Biochemist: The target is a bacterial protein containing a UPF0758 domain. Its site combines a helical surface with a strand near the C-terminus, and the binder is a 93-residue minibinder.

Target: MIKKTKATKIAKNKGNKTVSRGYPGGKMERLGPETLTDSELLAVIISAGIPGKSAEKIADDIIRNFGSFRGIAGQPYEKFQEIEGLGKVKIHRLAAAFEIATRIVDEVLKEYNIRLRKKKL

Starting binder: SEIVDVDYNPDNGRDMVKMIIEILILLLEKGASIKDVKIMFKFLVAIVSMKVELGEEEDKILDELSRIISEVESKGLPKEELIKKLRKVLKKV

Predicted structure:
């Protein structure tokens, strides 16, 4: 009897963990990525917070400091380091996301036979 | 189809904005949808912002481009109208 009670609790805890996490990852899973705000998307990319500061709070600080994805894309590495909780790993995740965007652009230009050439001055 | 070259100067923010406008026009002429051009515009701006510092005047031009694309899309105007508006902006750059 006691052993079956433990197994039941484990199953409930597993289900509750999935349902109880209402942060952006859970929202993306239920409603799709298009429903997320820019801050919520950033929170998903950086994944985890630090003690005392959630991923959502870190993402909010990124948006507050840089305004938009356009503003974020133009910032040097050291500017991101000024945000508490935004360490090297999280900054690399953001950089990887923008590199993916670059490669998508290159693929689309190739599909349309558009080639970029540096001017020779 | 035929390869079309777009020249750019990576050290000049104004030339990089010119490149964006030229790419958008070419995409439209080659059959891309206004929706896809809007997506490409956002990616191109982000990439250019990583590579070169843009000044206040370049930001104003990019904001104008964003407004034009969104207006044409929301009103359901034809691609030719978007091309015409983009060419007008290109002449000012």
């Amino acid at each position: 009897m006691i052993k079956k009670t433990k197994a039941t609790k484990i199953a409930k805890n597993k289900g509750n963990k999935t349902v109880s996490r209402g942060y952006p990852g859970g929202k993306m899973e239920r409603l799709g990525p298009e429903t997320l705000t820019d801050s919520e998307l950033l929170a998903v990319i950086i994944s985890a917070g630090i003690p005392g500061k959630s991923a959502e709070k870190i993402a909010d600080d990124i948006i507050r400091n840089f305004g938009s994805f356009r503003g974020i894309a133009g910032q040097p590495y050291e500017k991101f380091q000024e945000i508490e909780g935004l360490g090297k790993v999280k900054i690399h995740r953001l950089a990887a996301a923008f590199e993916i965007a670059t490669r998508i652009v290159d693929e689309v230009l190739k599909e349309y036979n558009i080639r970029l050439r540096k001017k020779k001055l | 189809s035929e390869i079309v070259d777009v020249d750019y100067n990576p050290d000049n923010g104004r030339d990089m904005v010119k490149m964006i406008i030229e790419i958008l026009i070419l995409l439209l002429e080659k059959g891309a949808s206004i929706k896809d051009v809007k997506i490409m515009f956002k990616f191109l701006v982000a990439i250019v912002s990583m590579k070169v510092e843009l000044g206040e005047e370049e930001d104003k031009i990019l904001d104008e481009l964003s407004r034009i694309i969104s207006e044409v899309e929301s009103k359901g105007l034809p691609k030719e109208e978007l091309i015409k508006k983009l060419r007008k902006v290109l002449k000012k750059v």

Structural biologist: The binder's first strand pairs with target residues Asn113 to Lys119, while its helices cover the target's Phe98 to Tyr112 stretch and reach Arg70. Every structure and binding effect here is computed, not measured. The best design so far serves as each mutant's template.

Biochemist: What are Tyr8Trp and Lys30Thr together likely to do to binding?

Structural biologist: Likely diminish it greatly. The binder's Tyr8, on the strand, lies against target Leu116, Arg117 and Lys118, and its Lys30, in helix 1, hydrogen-bonds to the backbone of target Tyr112. The mutant has no reliable placement, so neither mutation can be singled out.

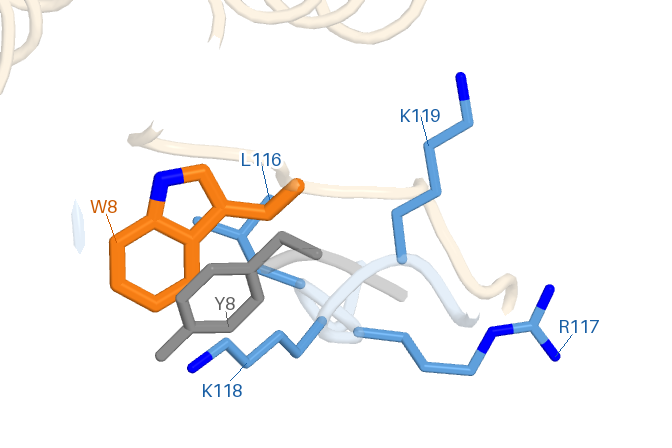
Tyr8Trp beside target Leu116 to Lys119, with the old side chain gray, the new one orange and target residues blue. Each close-up shows one of several predicted models, with close polar atoms joined by dashes; the text goes by what most predictions agree on, which may be fewer bonds.

Biochemist: Imagine the template with Ile3Leu, Asp5Trp, Tyr8Trp and Lys30Ile. How would its affinity compare?

Structural biologist: Far lower, by prediction, again without a trustworthy pose. The binder's loop residue Ile3 normally touches target Asn113 and Arg115. On the strand, tryptophan cannot replace Asp5's salt bridges to target Arg115 and Arg117, though positions 8 and 30 could equally be responsible.

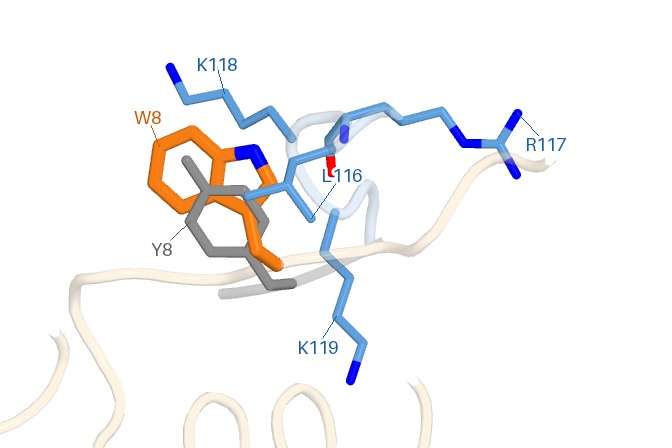
Tyr8Trp with target Leu116, Arg117, Lys118 and Lys119.

Biochemist: Would Met50Gln help or hurt the interaction?

Structural biologist: Neither, really, in the model. This helix 2 position keeps its contact with target Ala73 and loses Phe98, while binder Ser49 meets target Arg70. A polar side chain of similar length seems acceptable here.

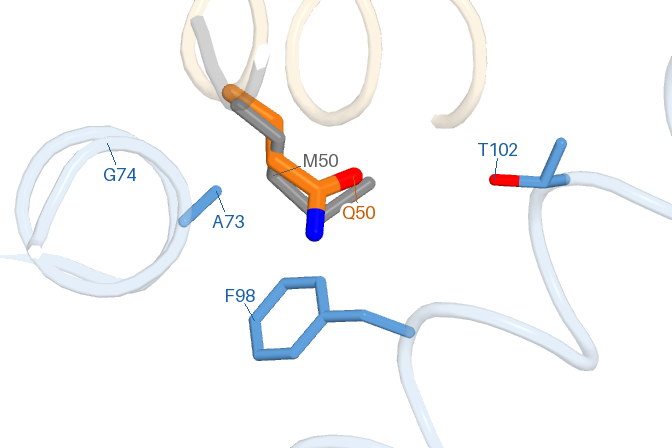
Met50Gln with target Ala73, Gly74, Phe98 and Thr102.

Biochemist: Suppose I say Asp5Tyr, Tyr8Gly, Gly31Ala and Ala32Arg would impair recognition. True?

Structural biologist: True, and severely, as predicted. Tyr5 touches the target's arginines without pairing charges, Gly8 retains only backbone bonding to Arg117, and loop positions 31 and 32 lose touch with Tyr112. The binder's Val6 and Ile23 also leave target Leu116, so the damage looks widespread.

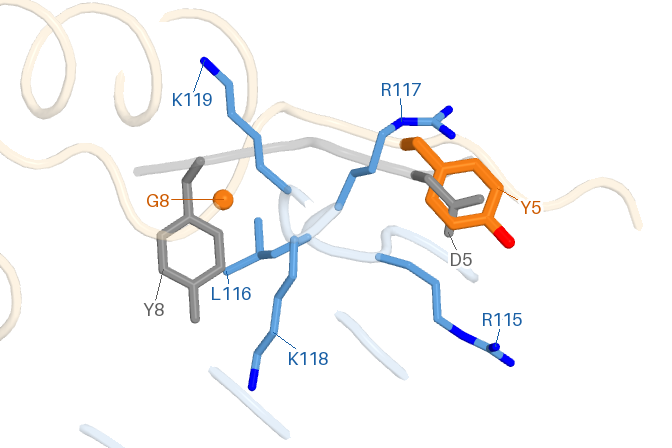
Tyr8Gly and Asp5Tyr with target Arg115 to Lys119.

Biochemist: Would Leu44Asp count as affinity-maturing?

Structural biologist: No, it erodes predicted affinity. Leucine in helix 2 rests on target Val105, which aspartate hardly reaches. A short, charged side chain probably suits that greasy surface poorly.

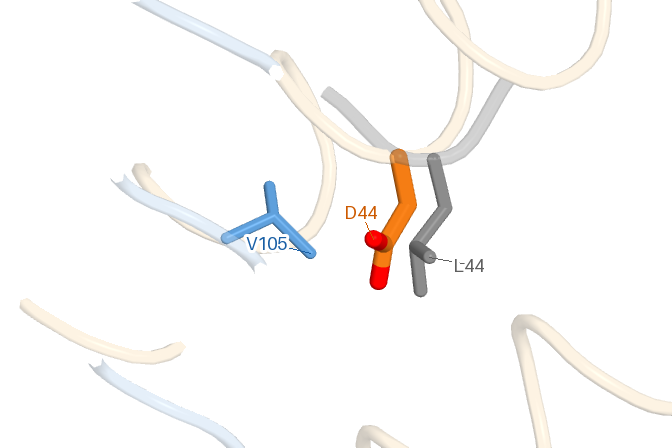
Leu44Asp with target Val105.

Biochemist: What happens to affinity when Asp59Asn is introduced?

Structural biologist: Computed affinity holds steady. In this template, either side chain on helix 3 only grazes target Arg70, so removing the charge apparently costs little.

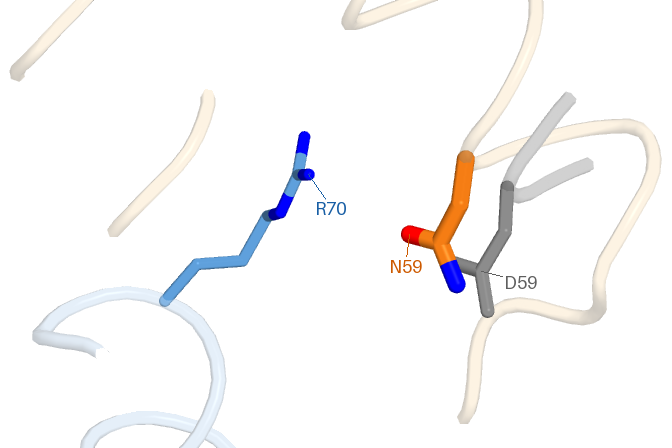
Asp59Asn with target Arg70.

Biochemist: What are Tyr8Ile and Ile47Arg likely to do?

Structural biologist: Likely weaken binding sharply. The strand loses its aromatic ring, and helix 2 gets a long cation where isoleucine sat against target Thr102 and Val105. Either could be harmful, but no dependable pose emerges to distinguish them.

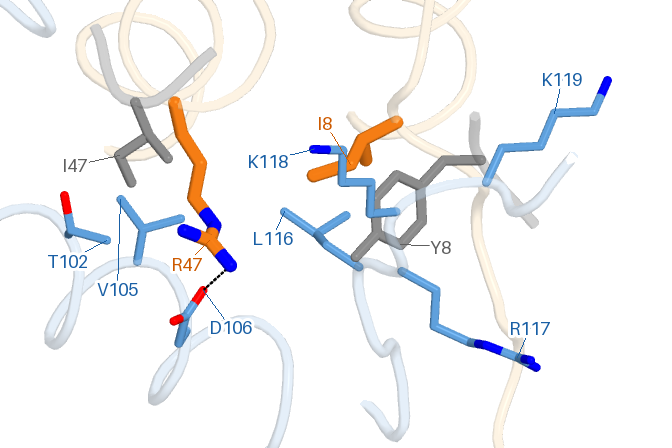
Tyr8Ile and Ile47Arg with target Thr102, Val105, Asp106 and Leu116 to Lys119.

Biochemist: Picture a version carrying Val6Ile, Phe43Leu, Ile47Val and Met50Gln. How does it compare?

Structural biologist: Its predicted affinity is higher, and it becomes the template. On the strand, Ile6 adds target Ile114 to the existing Leu116 contact. In helix 2, Leu43 keeps target Ala101 and Ile104 but leaves Val105, Val47 trades Val105 for Ala101, and Gln50 touches Ala73 and Phe98. Smaller side chains may seat the helix better, although no single mutation can claim the gain.

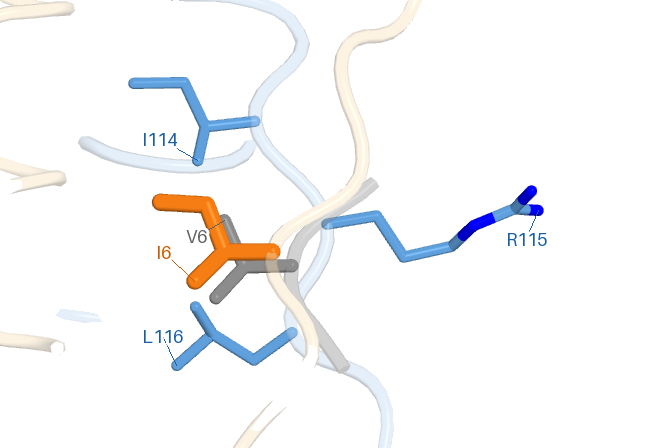
Val6Ile with target Ile114, Arg115 and Leu116.

Biochemist: Does Asp59Glu help or hurt?

Structural biologist: Neither, by prediction. In the new template Asp59 forms a salt bridge with target Arg70. The longer glutamate preserves it and adds some packing, without evident benefit.

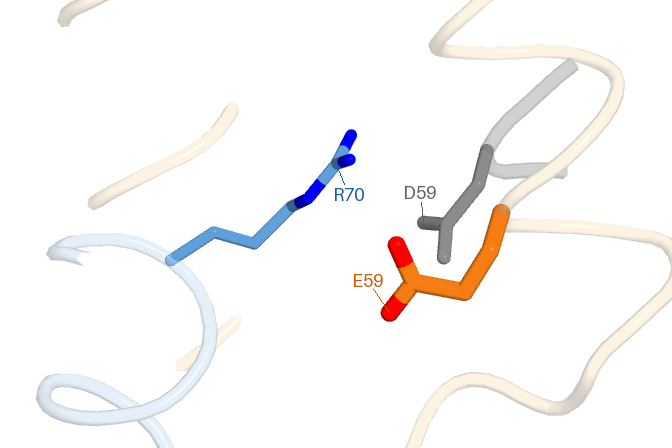
Asp59Glu with target Arg70.

Biochemist: Ser49Ala with Asp59Asn would impair recognition: true?

Structural biologist: Not true; modelled recognition improves, and both mutations enter the template. Ser49 in helix 2 pressed on target Arg70, whereas alanine only brushes Arg70, Ala73 and Gly74. Asn59 swaps the salt bridge for a hydrogen bond, and binder Gln50 bonds to target Phe98's backbone. Helix-friendly alanine may contribute, but Asp59Asn alone was neutral on a different template, so the credit stays shared.

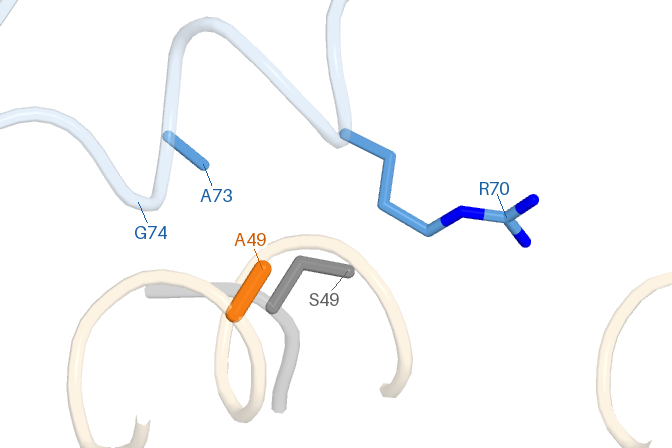
Ser49Ala with target Arg70, Ala73 and Gly74.

Biochemist: Is Ala46Met an affinity-maturing mutation?

Structural biologist: No, predicted affinity stays flat. Methionine at this helix 2 position touches target Phe98, as alanine does. Its extra length finds no new partner.

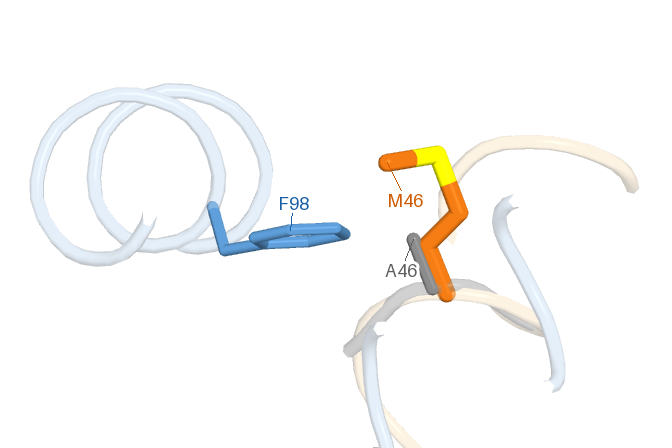
Ala46Met with target Phe98.

Biochemist: What happens to affinity with Val47Ile?

Structural biologist: It is expected to fall. Valine now contacts target Thr102 and Val105, and restoring isoleucine adds Ala101, but binder Gln50 loses its bond to the Phe98 backbone. Perhaps the extra methyl group nudges helix 2 out of its preferred position.

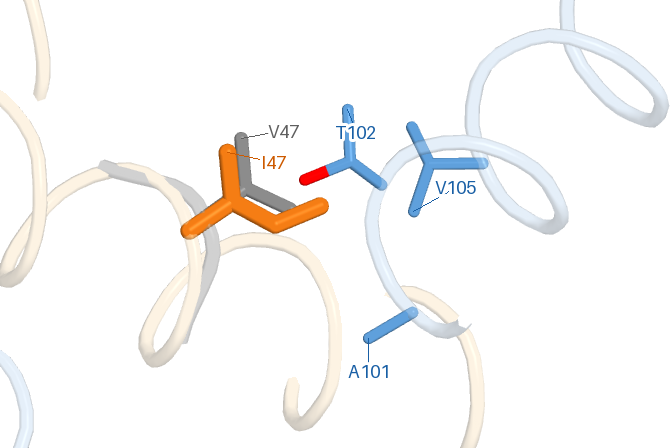
Val47Ile with target Ala101, Thr102 and Val105.

Biochemist: What's Asn9Pro likely to do to binding?

Structural biologist: Likely diminish it. Asn9, in the loop after the strand, scarcely meets target Lys119. Proline gains a backbone hydrogen bond there, and binder Asp11 takes over Asp15's salt bridge to that lysine. However, binder Pro10 leaves target Lys118 and Met19 leaves Leu116, suggesting that the stiffer loop shifts its surroundings.

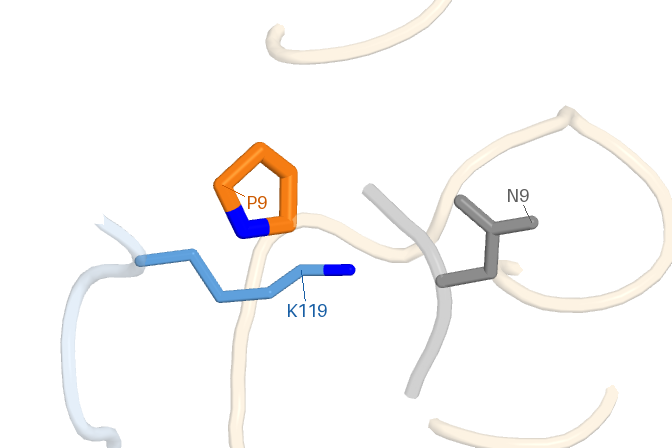
Asn9Pro with target Lys119, the old binder laid onto the new pose.

Biochemist: Imagine a version differing only by Ile23Trp. How would its affinity compare?

Structural biologist: Much lower, in the model. Isoleucine in helix 1 fits against target Leu109 and Leu116. Tryptophan keeps Leu109 and reaches Val108 and Ile114, but loses Leu116, while binder Met40 and Leu44 lose target Val105. The large ring probably wedges the helices apart.

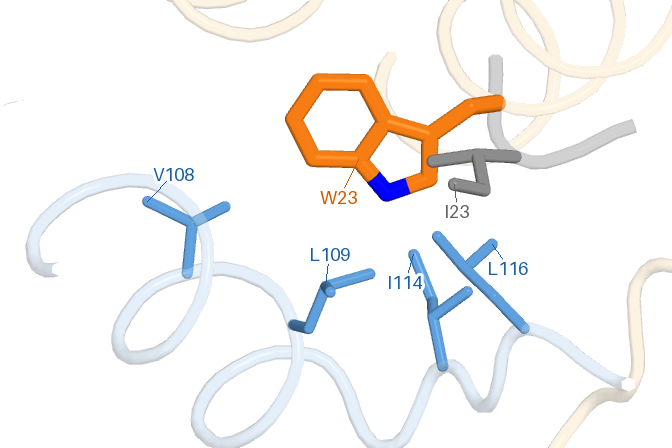
Ile23Trp with target Val108, Leu109, Ile114 and Leu116.

Biochemist: Would Glu2Pro with Tyr8Glu help or hurt?

Structural biologist: Hurt, by prediction. Position 2, in the opening loop, just skims target Asn113 either way. Glu8 still touches target Leu116 but loses packing on Arg117 and Lys118 and backbone bonding to Lys119, and the salt bridges from binder Asp7 and Asp15 disappear. That points toward position 8, without isolating it.

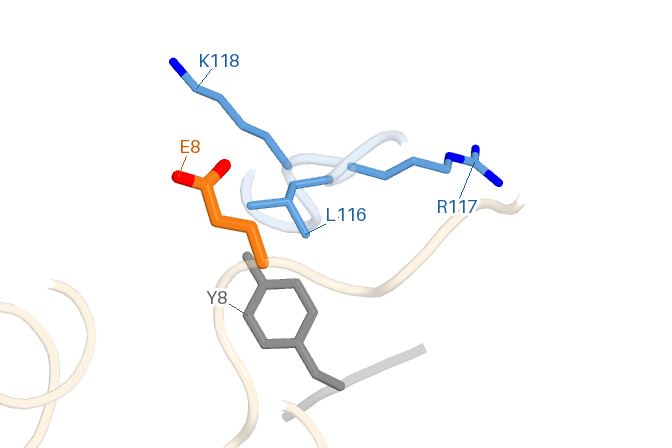
Tyr8Glu with target Leu116, Arg117 and Lys118, the old binder laid onto the new pose.

Biochemist: Ile6Val would impair recognition. True?

Structural biologist: Not true; computed recognition stays steady. Valine gives up target Ile114 but keeps Leu116 and the strand pairing, so either branched side chain seems adequate. Binder Gln50 switches its hydrogen bond from target Phe98 to Thr102, suggesting that the Phe98 bond is dispensable.

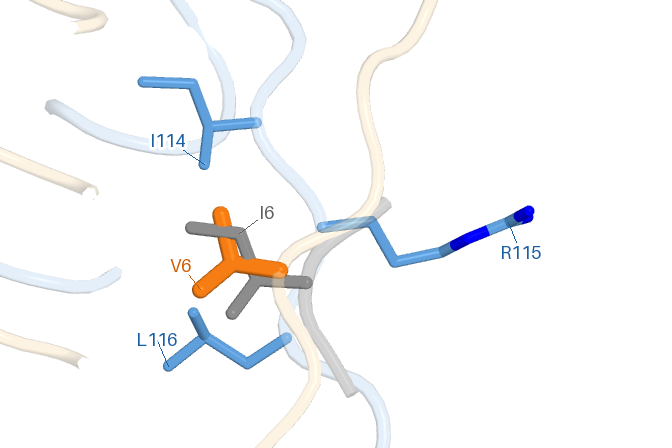
Ile6Val with target Ile114, Arg115 and Leu116.

Biochemist: Would Val4Asn mature affinity?

Structural biologist: No, modelled affinity is about unchanged. This strand position binds target Asn113 and Arg115 through backbone hydrogen bonds, which asparagine preserves.

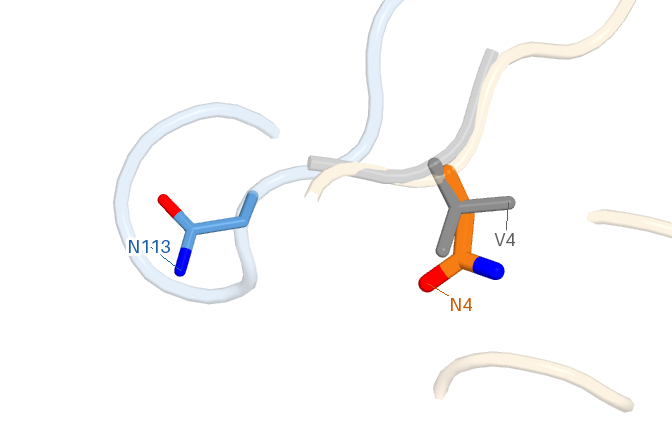
Val4Asn with target Asn113.

Biochemist: What happens to affinity when Ala46Ile goes in?

Structural biologist: Predicted affinity rises, making this the template. Alanine touches only target Phe98, while isoleucine also reaches Phe69 and Ala73. Since methionine brought no gain, branched shape probably matters more than added bulk.

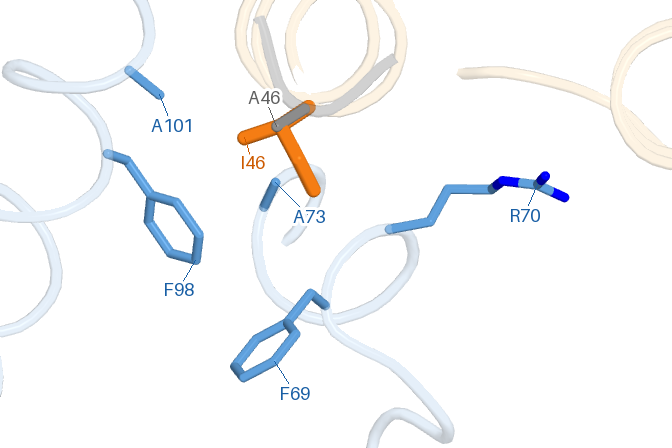
Ala46Ile with target Phe69, Arg70, Ala73, Phe98 and Ala101.

Biochemist: Which design is best overall?

Structural biologist: That one, with a confidently modelled interface and far better predicted binding than the start. It carries Val6Ile, Phe43Leu, Ala46Ile, Ile47Val, Ser49Ala, Met50Gln and Asp59Asn.

Final binder: SEIVDIDYNPDNGRDMVKMIIEILILLLEKGASIKDVKIMFKLLVIVVAQKVELGEEENKILDELSRIISEVESKGLPKEELIKKLRKVLKKV

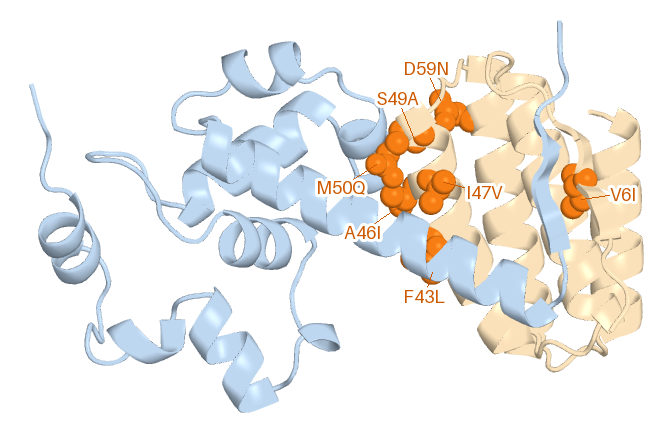
The whole final complex, target pale blue and binder pale orange, with side chains that differ from the start as orange spheres.

Biochemist: So what does this target want from a binder?

Structural biologist: The predictions favor a strand paired with target Asn113 to Lys119, with acidic binder residues at 5, 7 and 15 facing its arginines and lysine. Position 6 takes valine or isoleucine, and 4 tolerates asparagine. Tyr8 is worth keeping: every mutant replacing it fares worse, though always alongside other mutations.

On the target's helices, they favor closely fitted hydrophobic side chains from the binder: Ile23 against Leu109, Leu44 against Val105, Ile46 between Phe69 and Phe98, and valine over isoleucine at 47. Near target Arg70, the binder's Ala49 and Asn59 do well together, with Asp63 supplying a salt bridge. The predictions argue against a bulky ring at 23, aspartate at 44 and proline at 9.